# Editing an antibody Fv against a Leptospira Hpt domain-containing protein

The target is an Hpt domain-containing protein from Leptospira: MILDWSRLNGLKQGDEEEDRLWLEDMIRSLRKNMNVRLDNIKSFAAQRKSEELRAELHQTKGVAANFGLAALQAKVTEAEAKLKQGDLATCLTLCEDLPVIWEKTKTELETKFPE

The starting binder, with VH and VL each numbered sequentially: VH: QVQLQQSDAELVKPGASVKISCKASGYTSTNYIIHWAKQKPEQGLEWIGYIYIKTGKTKYNEKFKGKATLTADKSSSTAYMQLNSLTSEDSAVYFCKRLGGGHWGQGTTLTVSS VL: DIQMTQSPASLSVSVGETVTITCRASENLDFMVAWYQQKQGKSPQLLVYAASLLADGVPSRFSGSGSGTQYSLKINSLQSEDFGSYYCQHFSYSGWTFGGGTRLEIK

Backbone model:
Amino acid sequence: MILDWSRLNGLKQGDEEEDRLWLEDMIRSLRKNMNVRLDNIKSFAAQRKSEELRAELHQTKGVAANFGLAALQAKVTEAEAKLKQGDLATCLTLCEDLPVIWEKTKTELETKFPE
Amino acid sequence: QVQLQQSDAELVKPGASVKISCKASGYTSTNYIIHWAKQKPEQGLEWIGYIYIKTGKTKYNEKFKGKATLTADKSSSTAYMQLNSLTSEDSAVYFCKRLGGGHWGQGTTLTVSS
Amino acid sequence: DIQMTQSPASLSVSVGETVTITCRASENLDFMVAWYQQKQGKSPQLLVYAASLLADGVPSRFSGSGSGTQYSLKINSLQSEDFGSYYCQHFSYSGWTFGGGTRLEIK
């Protein structure tokens, strides 16, 4: 599952035309935020900044959960867990998958929320 | 990008009415919502209501029903808020904000004084 | 109607300290929370949208978190430009509710 559409559609606060504007705006903000977070993860990983990496993964997990980004949520959860166990090498390997998962996530989002 | 420009400060007498404007520039679509908020220094921010520019549909905070009337002119991309039967309690800064992230209008100071 | 309680109401701190401002609600807000900074005489400026989405141009020392009925804004390593007022806000199609605000002052 790339996206939990039941969760994402549940964020709509009503069925009126203007209620879709709320969700569209949140999805726009999500795209910008996720791009920045993935850039930060890449940078912290390359620099071996373990605490900064852990904090960014933790916040990315929260964002993914809120918006139903199921595949991203699963990957960052596993990466954060490995880092907490002291397994930096596995964490870094898992983080390498994040850009591809995000591109697949954006592609699925575009089916209902074009950029 | 989109900017919200509000009308100038107003000094008015009790019992009068005032109409505050909020003009959107840098955007030609009518598919947006303008929210309005009131701020008195000691009370913080209060939501007044919104207007959906495309349809003119409004929603009000119950506290402001009868006090505020929200309208829009789609051709000029301008939202309006009329405040009626003014009293000293209406003295505040009034802000507009487009739905979503980004900037608020610069605010319009209303002073109701004898 | 949703009740929003923001704490503390005011806070006196030094540059370099870490601050947490909390907003509690009478019901589940499902992360529909925003945080604003307001300088005296200026419009509010968005810091955090949807509980945790940092707005464009906001320094990374700001972060938002929370779920359900409790949300927080954290400011790490306060800078001199961070003093001012902070507001939480619940947003929905039925309207907005603001917290009472937090005045952050230099000690």
């Amino acid at each position: 599952m790339i996206l939990d559409w039941s969760r994402l559609n549940g964020l709509k606060q009503g069925d009126e035309e203007e209620d879709r504007l709320w969700l569209e705006d949140m999805i726009r903000s999500l795209r910008k935020n996720m791009n920045v977070r993935l850039d930060n993860i890449k940078s912290f990983a390359a620099q071996r900044k373990s605490e900064e990496l852990r904090a960014e993964l933790h916040q990315t997990k929260g964002v993914a959960a809120n918006f139903g980004l199921a595949a991203l949520q699963a990957k960052v959860t596993e990466a954060e867990a490995k880092l907490k166990q002291g397994d930096l090498a596995t964490c870094l390997t898992l983080c390498e998958d994040l850009p591809v998962i995000w591109e697949k996530t954006k592609t699925e989002l575009e089916t209902k929320f074009p950029e | 990008q989109v900017q919200l420009q509000q009308s100038d400060a107003e000094l008015v007498k009790p019992g009068a009415s005032v109409k505050i404007s909020c003009k959107a520039s840098g955007y030609t679509s009518t598919n947006y919502i303008i929210h309005w908020a009131k701020q008195k220094p000691e009370q913080g921010l209060e939501w007044i209501g919104y207007i959906y520019i495309k349809t003119g549909k409004t929603k009000y905070n119950e506290k402001f029903k009868g006090k505020a009337t929200l309208t829009a002119d789609k051709s000029s991309s301008t939202a309006y808020m009329q405040l009626n039967s003014l009293t000293s309690e209406d003295s505040a800064v009034y802000f507009c904000k487009r739905l979503g992230g980004g900037h608020w209008g610069q605010g319009t100071t209303l002073t109701v004084s004898s | 109607d949703i009740q929003m309680t923001q704490s503390p109401a005011s806070l006196s701190v030094s540059v370099g300290e870490t601050v947490t401002i909390t907003c509690r609600a009478s019901e589940n807000l499902d992360f529909m929370v925003a945080w604003y900074q307001q300088k005296q005489g200026k419009s509010p400026q968005l810091l955090v949208y949807a509980a945790s989405l940092l707005a464009d141009g906001v320094p990374s020392r700001f972060s938002g978190s929370g779920s359900g009925t409790q949300y927080s804004l954290k400011i790490n390593s306060l800078q001199s430009e961070d003093f001012g007022s902070y507001y939480c806000q619940h947003f929905s199609y039925s309207g907005w509710t603001f917290g009472g605000g937090t005045r952050l002052e230099i000690k």

All structures and effects of edits described here are computed predictions, not measurements.

## Round 1

How do VH Y32H and VL F31Q look for binding? VH Tyr32 grazes target Leu21, while VL Phe31 rests against target Leu11, Asn66 and Phe67.

Poor: predicted binding deteriorates sharply, so the starting design remains the parent sequence. VH His32 makes no stable contact. VL Gln31 hydrogen-bonds to Asn66 but leaves Leu11 and Phe67. A polar amide probably suits that hydrophobic patch badly, though either edit could contribute.

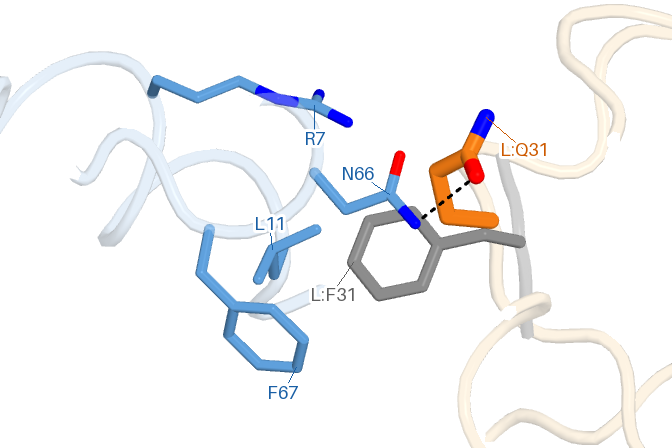
VL F31Q near target Leu11, Asn66 and Phe67, with the old side chain gray, the new one orange and target residues blue. Only one of the repeated predictions is pictured each time, with dashes for its possible hydrogen bonds; the discussion ignores those that don't recur across predictions.

## Round 2

Would ordering VL D30G with VL S92E give a better binder? VL Asp30 forms a salt bridge with target Arg7, and VL Ser92 brushes target Gln13 and Trp22.

No, the prediction is a much worse binder, and both edits are dropped. VL Gly30 loses the bridge, while VL Glu92 lies against Gln13. VH Ile33 and Leu99 also lose their packing against target Leu21, suggesting a wider shift.

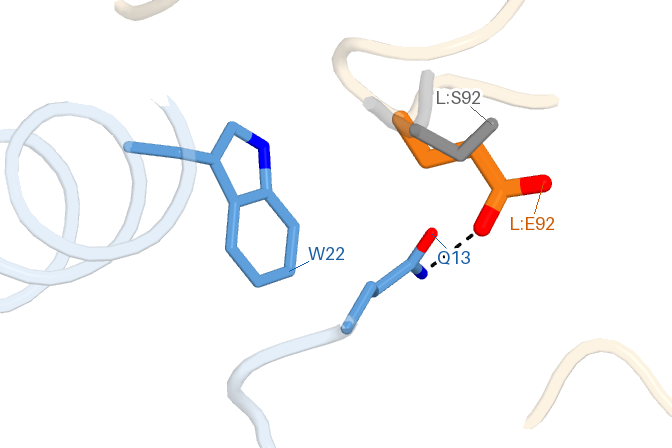
VL S92E beside target Gln13 and Trp22.

## Round 3

Is the version with VL Y49L and VL A50K better than the parent sequence? Framework residue VL Tyr49 hydrogen-bonds to target Asp25 and contacts target Met26 and Ser29. VL Ala50 lightly touches target Met26 and Phe67.

No, it is predicted to be far poorer and is discarded. It cannot be placed reliably, so its contacts are unknown. Crowding a charged lysine against hydrophobic residues may hurt, as may removing the tyrosine ring.

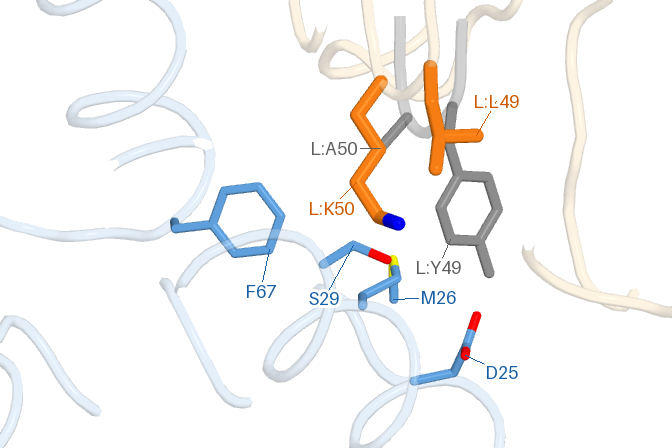
VL A50K and Y49L with target Asp25, Met26, Ser29 and Phe67.

## Round 4

Does binding rise after VL L53T and VL Y93F? VL Leu53 nestles among target Ser29, Asn33, Val63 and Phe67. VL Tyr93 contacts target Gln13 and Asp19, with a backbone hydrogen bond to Gln13.

No, predicted binding falls steeply, and the parent sequence stays. No dependable pose emerges. The shorter, more polar threonine may fill the leucine's site poorly, but its effect cannot be separated from losing the tyrosine hydroxyl.

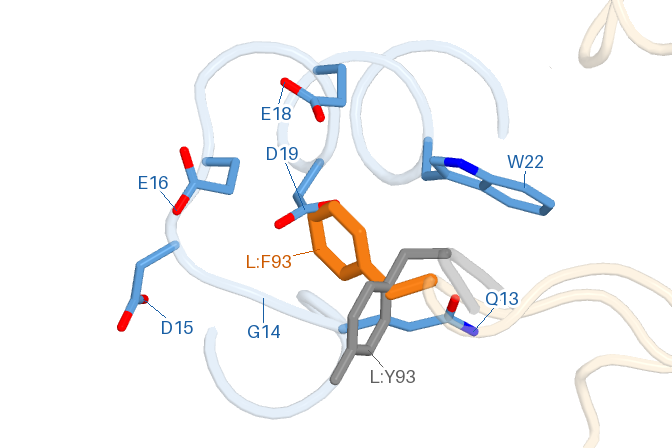
VL Y93F overlaid on the parent's pose, near target Gln13, Glu18, Asp19 and Trp22.

## Round 5

What is the binding outlook for VH G101K with VL F91G? VH Gly101 makes a backbone hydrogen bond to target Asp25, and VL Phe91 leans on target Trp22 and Met26.

Poor: computed binding deteriorates greatly, and neither edit is kept. The binder's placement becomes uncertain. Removing the phenyl ring plausibly leaves a hydrophobic gap, and the lysine may also be hard to accommodate.

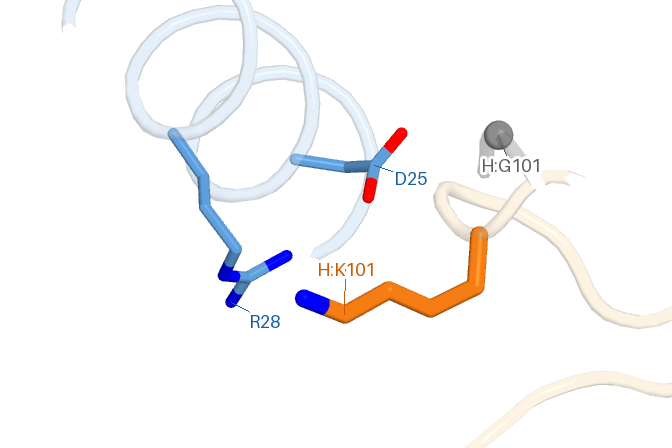
VH G101K overlaid on the parent's pose, near target Asp25 and Arg28.

## Round 6

Would VH K54L with VL D30S be a better binder to order? VH Lys54 forms a salt bridge with target Glu17, as VL Asp30 does with target Arg7.

No, it is expected to bind far worse and is set aside. Both edits remove a charge, but without a trustworthy pose, the contacts cannot explain the drop.

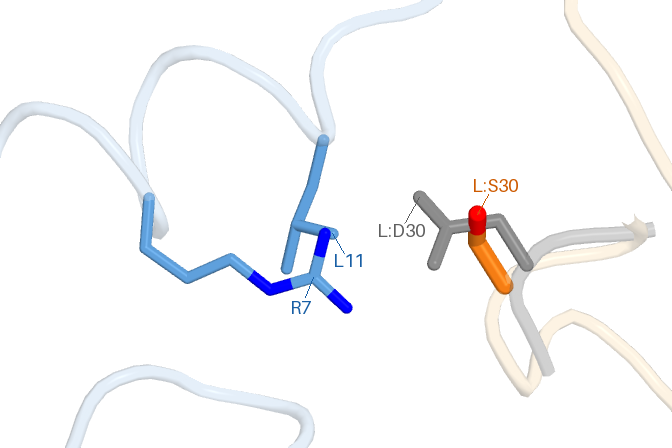
VL D30S overlaid on the parent's pose, near target Arg7 and Leu11.

## Round 7

Does the version with VH N31A and VL L53M beat the parent sequence? VH Asn31 sits against target Leu21. VL Leu53, in CDR-L2, contacts target Ser29, Asn33, Val63 and Phe67.

Yes, it is the better predicted binder and becomes the parent sequence. VH Ala31 only skims Leu21, while VL Met53 keeps the leucine's partners and adds target Leu30. The longer, flexible methionine may fit more deeply between the helices, although neither edit is tested alone.

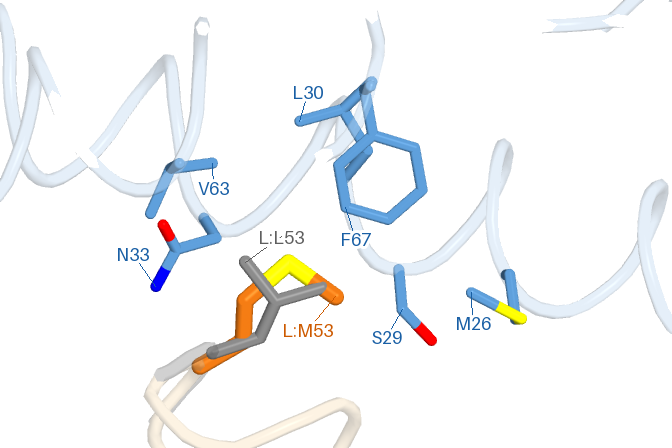
VL L53M among target Ser29, Leu30, Asn33, Val63 and Phe67.

## Round 8

Does binding increase with VH Y32K and VL D30P? VH Tyr32 has only a glancing contact with target Leu21, and VL Asp30 pairs with target Arg7.

No, modelled binding falls, so both edits are left behind. Neither new residue holds a steady target contact. Proline may constrain CDR-L1 unfavorably, or the tyrosine may help support CDR-H1.

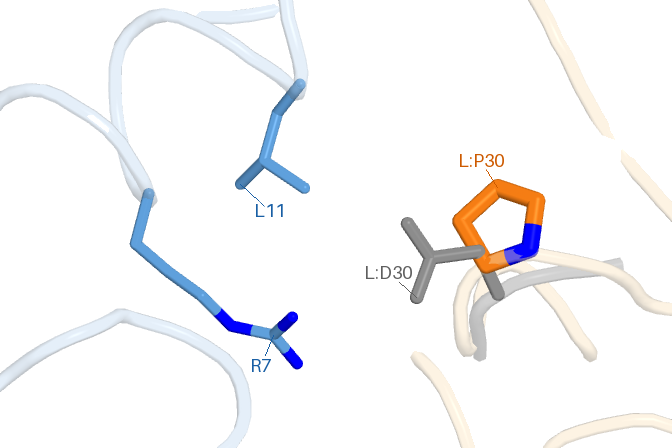
VL D30P beside target Arg7 and Leu11.

## Round 9

How does binding look after VL D30E and VL Y93M? VL Asp30 bridges to target Arg7, and VL Tyr93, in CDR-L3, lies against target Gln13 and Asp19.

Promising: predicted binding improves, and both edits enter the parent sequence. VL Glu30 preserves the salt bridge. VL Met93 makes a backbone hydrogen bond to Gln13 and reaches target Glu18 and Trp22, perhaps because a flexible chain fits where a rigid ring cannot. Target Asp25 also trades its hydrogen bond with VL Tyr49 for a salt bridge with VH Arg98, so the gain may have several sources.

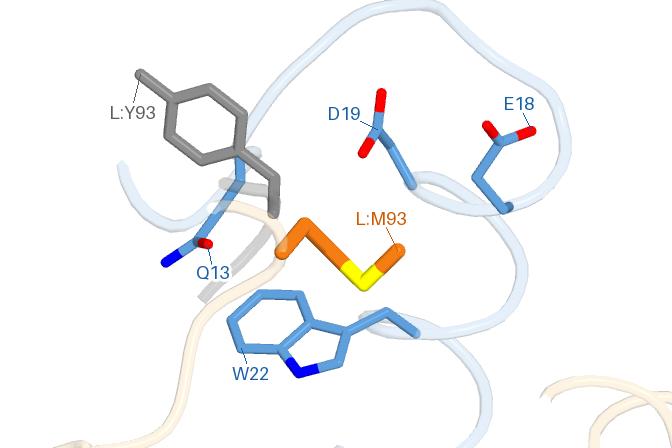
VL Y93M with target Gln13, Glu18, Asp19 and Trp22.

## Round 10

Would ordering VL F31L with VL Y49Q improve on the parent sequence? VL Phe31 covers target Leu11, Asn66 and Phe67, and VL Tyr49 now rests on target Met26 and Ser29.

No, this is predicted to be a much worse binder, and it is dropped. VL Leu31 retains only Asn66. VL Gln49 contacts Met26 and hydrogen-bonds to Ser29, while VL Glu30 loses its salt bridge. The smaller side chains probably cannot replace the broad aromatic surfaces.

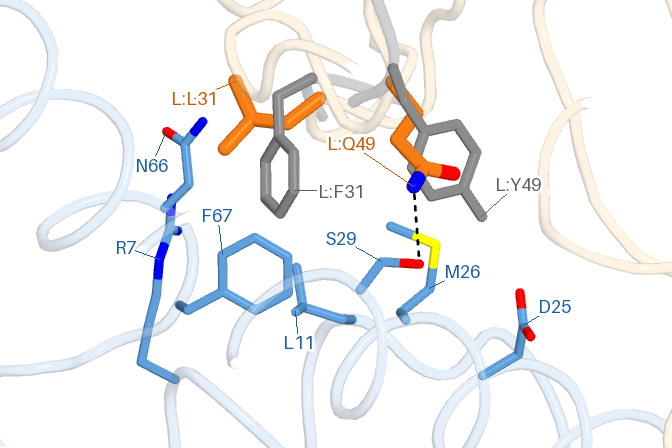
VL F31L and Y49Q with target Leu11, Met26, Ser29, Asn66 and Phe67.

## Round 11

Is a binder carrying VH I33P and VL Y49L better than the parent sequence? VH Ile33 contacts target Glu18 and Leu21, and VL Tyr49 contacts target Met26 and Ser29.

No, it is computed to be far poorer, and the parent stands. VH Pro33 has no lasting contact, and VL Leu49 merely grazes Ser29. VH Tyr52 lets go of target Glu17 and Leu21. Although VH Tyr32 gains contacts, the binder seems to sit less well along this helix.

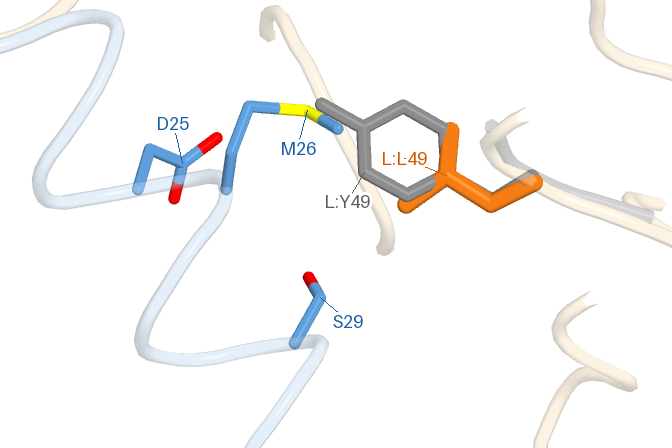
VL Y49L beside target Asp25, Met26 and Ser29.

## Round 12

Does binding rise after VL S52L and VL A55G? In CDR-L2, Ser52 makes a backbone hydrogen bond to target Arg37, while Ala55 has no consistent target contact.

Yes, predicted binding rises, and both edits are carried forward. VL Leu52 keeps the backbone bond and settles against target Gly62 and Val63. Framework residue VL Gly64 gains a backbone hydrogen bond to target Gln59. Added hydrophobic packing is a plausible cause, though VL Gly55, still off the target, could help the loop adjust.

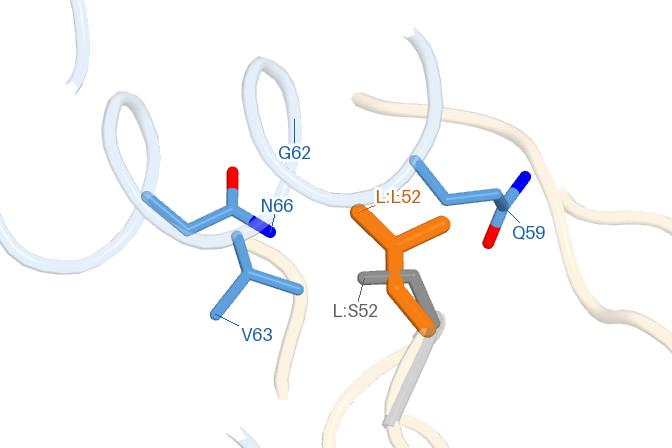
VL S52L with target Gln59, Gly62, Val63 and Asn66.

## Round 13

How do VL F31Y and VL S92D look for binding? VL Phe31 lies on target Leu11, Asn66 and Phe67, and VL Ser92 just reaches target Gln13.

Poor: modelled binding deteriorates sharply, and neither edit stays. VL Asp92 presses against Gln13, but VL Tyr31 keeps only Asn66. VL Met32 loses Leu11, and VL Phe91 loses target Met26. Even an added hydroxyl may disturb this hydrophobic patch, although the new negative charge could also be responsible.

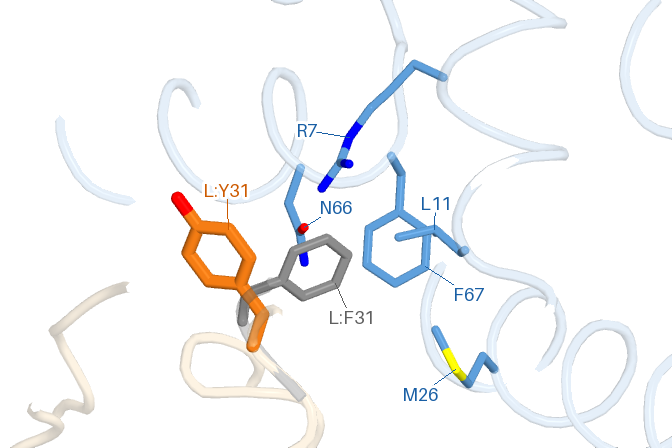
VL F31Y near target Leu11, Met26, Asn66 and Phe67.

## Round 14

Would an order for VH K57P with VL E30T yield a better binder? VH Lys57 forms salt bridges with target Glu16 and Glu18, and VL Glu30 pairs with target Arg7.

No, the prediction is a roughly equivalent binder, so the parent sequence is retained. VH Pro57 still touches Glu18, and VL Thr30 brushes target Leu11, but the salt bridges are gone. They may contribute little here, as often happens when water competes for charged groups.

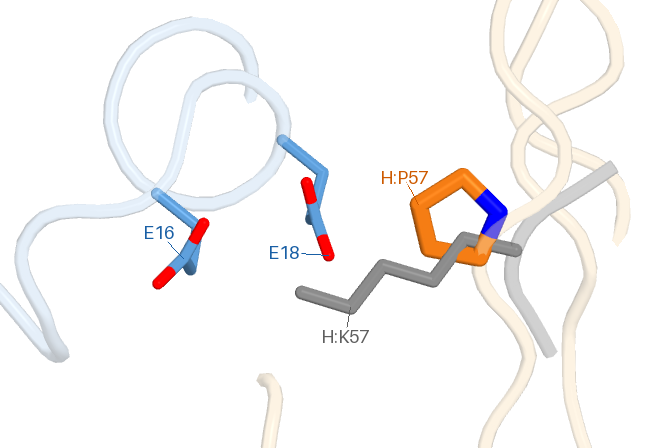
VH K57P beside target Glu16 and Glu18.

## Round 15

Is the version with VL M32W and VL M53H better than the parent sequence? VL Met32 contacts target Leu11, Trp22 and Met26. VL Met53 sits among target Ser29, Leu30, Asn33, Val63 and Phe67.

No, it is expected to bind far more poorly and is discarded. Its pose is too uncertain to read contacts from. Bulky tryptophan and polar histidine may each fit badly where flexible methionine follows a largely hydrophobic surface.

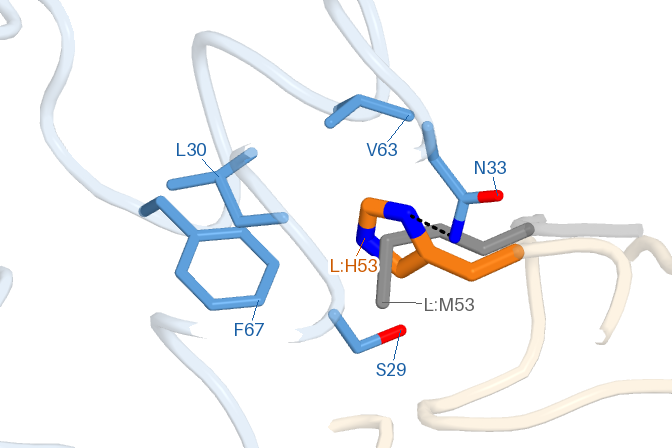
VL M53H among target Ser29, Leu30, Asn33, Val63 and Phe67.

## Round 16

Does binding go up with VL F31M and VL D56N? VL Phe31 meets target Leu11, Asn66 and Phe67, and VL Asp56 forms a salt bridge with target Lys32.

No, predicted binding falls a long way, leaving the parent sequence unchanged. VL Asn56 loses the bridge, and VL Met31 holds only Asn66, like the earlier replacements there. Hydrophobicity alone seems insufficient without the phenyl ring's shape, though the lost charge may matter too.

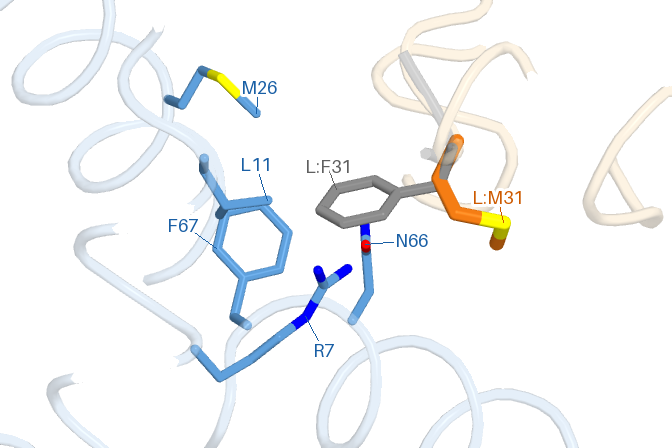
VL F31M near target Leu11, Met26, Asn66 and Phe67.

## Round 17

What is the outlook for VL L52R with VL D56Y? VL Leu52 rests on target Gly62 and Val63, with a backbone hydrogen bond to target Arg37. VL Asp56 pairs with target Lys32.

Poor: computed binding deteriorates greatly, and both edits are dropped. VL Arg52 keeps Arg37 and Gly62 and hydrogen-bonds to target Gln59, but leaves Val63. VL Tyr56 finds no stable partner. The new hydrogen bond apparently cannot offset the lost packing and salt bridge.

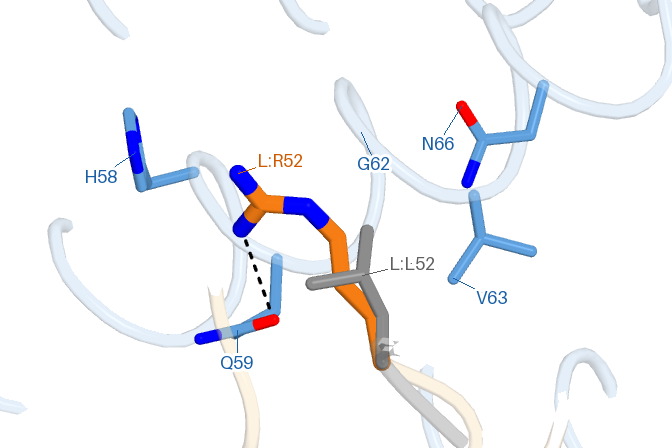
VL L52R with target Gln59, Gly62 and Val63.

## Round 18

Would ordering VH K57R with VH G101I give a better binder? VH Lys57 bridges to target Glu16 and Glu18, and VH Gly101 now only grazes target Asp25.

No, predicted binding is about the same, and the parent sequence stays. VH Arg57 preserves the salt bridges, while VH Ile101 lightly touches target Asp25 and Ser29. A conserved charge and marginal new contact probably change little.

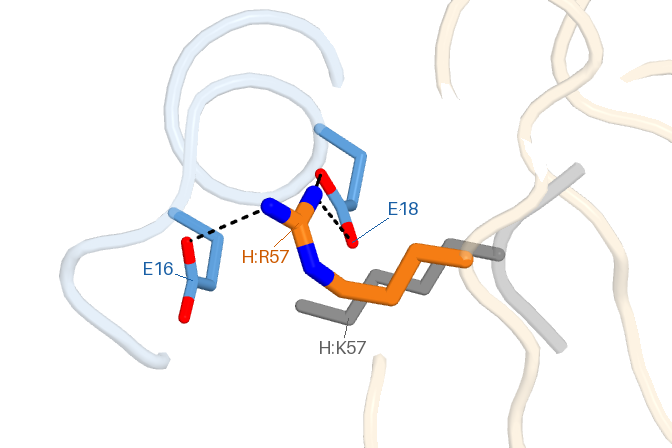
VH K57R beside target Glu16 and Glu18.

## The resulting design

The best design comes from round 12 and is predicted to bind far better than the start. It carries VH N31A together with VL D30E, S52L, L53M, A55G and Y93M.

Its sequence is: VH: QVQLQQSDAELVKPGASVKISCKASGYTSTAYIIHWAKQKPEQGLEWIGYIYIKTGKTKYNEKFKGKATLTADKSSSTAYMQLNSLTSEDSAVYFCKRLGGGHWGQGTTLTVSS VL: DIQMTQSPASLSVSVGETVTITCRASENLEFMVAWYQQKQGKSPQLLVYAALMLGDGVPSRFSGSGSGTQYSLKINSLQSEDFGSYYCQHFSMSGWTFGGGTRLEIK

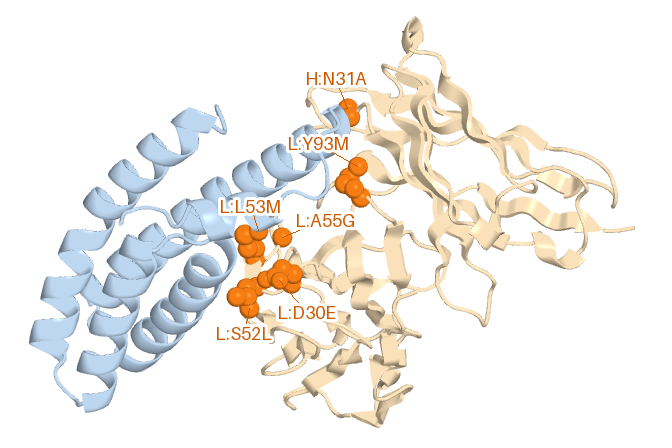
The final complex, with the target pale blue, the binder pale orange and side chains that differ from the start as orange spheres.

## What this target wants from a binder

Because the edits come in pairs, preferences at single positions are inferences. The predictions chiefly favor close hydrophobic packing by VL against the target's helices. VL Phe31 covers target Leu11 and Phe67, while VL Met32 and Phe91 meet target Trp22 and Met26, and VL Tyr49 adds a ring against target Met26 and Ser29. The improved designs add nonpolar, nonaromatic side chains: VL Leu52 against target Val63, VL Met53 reaching target Leu30, and VL Met93 beside target Trp22.

VH complements this with Ile33 and Tyr52 against target Leu21, Leu99 against target Trp22, and positive charges facing the target's acidic residues. Salt bridges appear unequal in value. Those from VH Lys57 and VL Glu30 can go together with little predicted cost, whereas both variants that break the bridge from VL Asp56 to target Lys32 fare much worse.

The predictions argue against replacing the aromatic residues at VL 31, 49 and 91, even with tyrosine at 31. They also disfavor designs with tryptophan at VL 32, lysine at VL 50, arginine at VL 52, a polar residue at VL 53 or an acidic one at VL 92.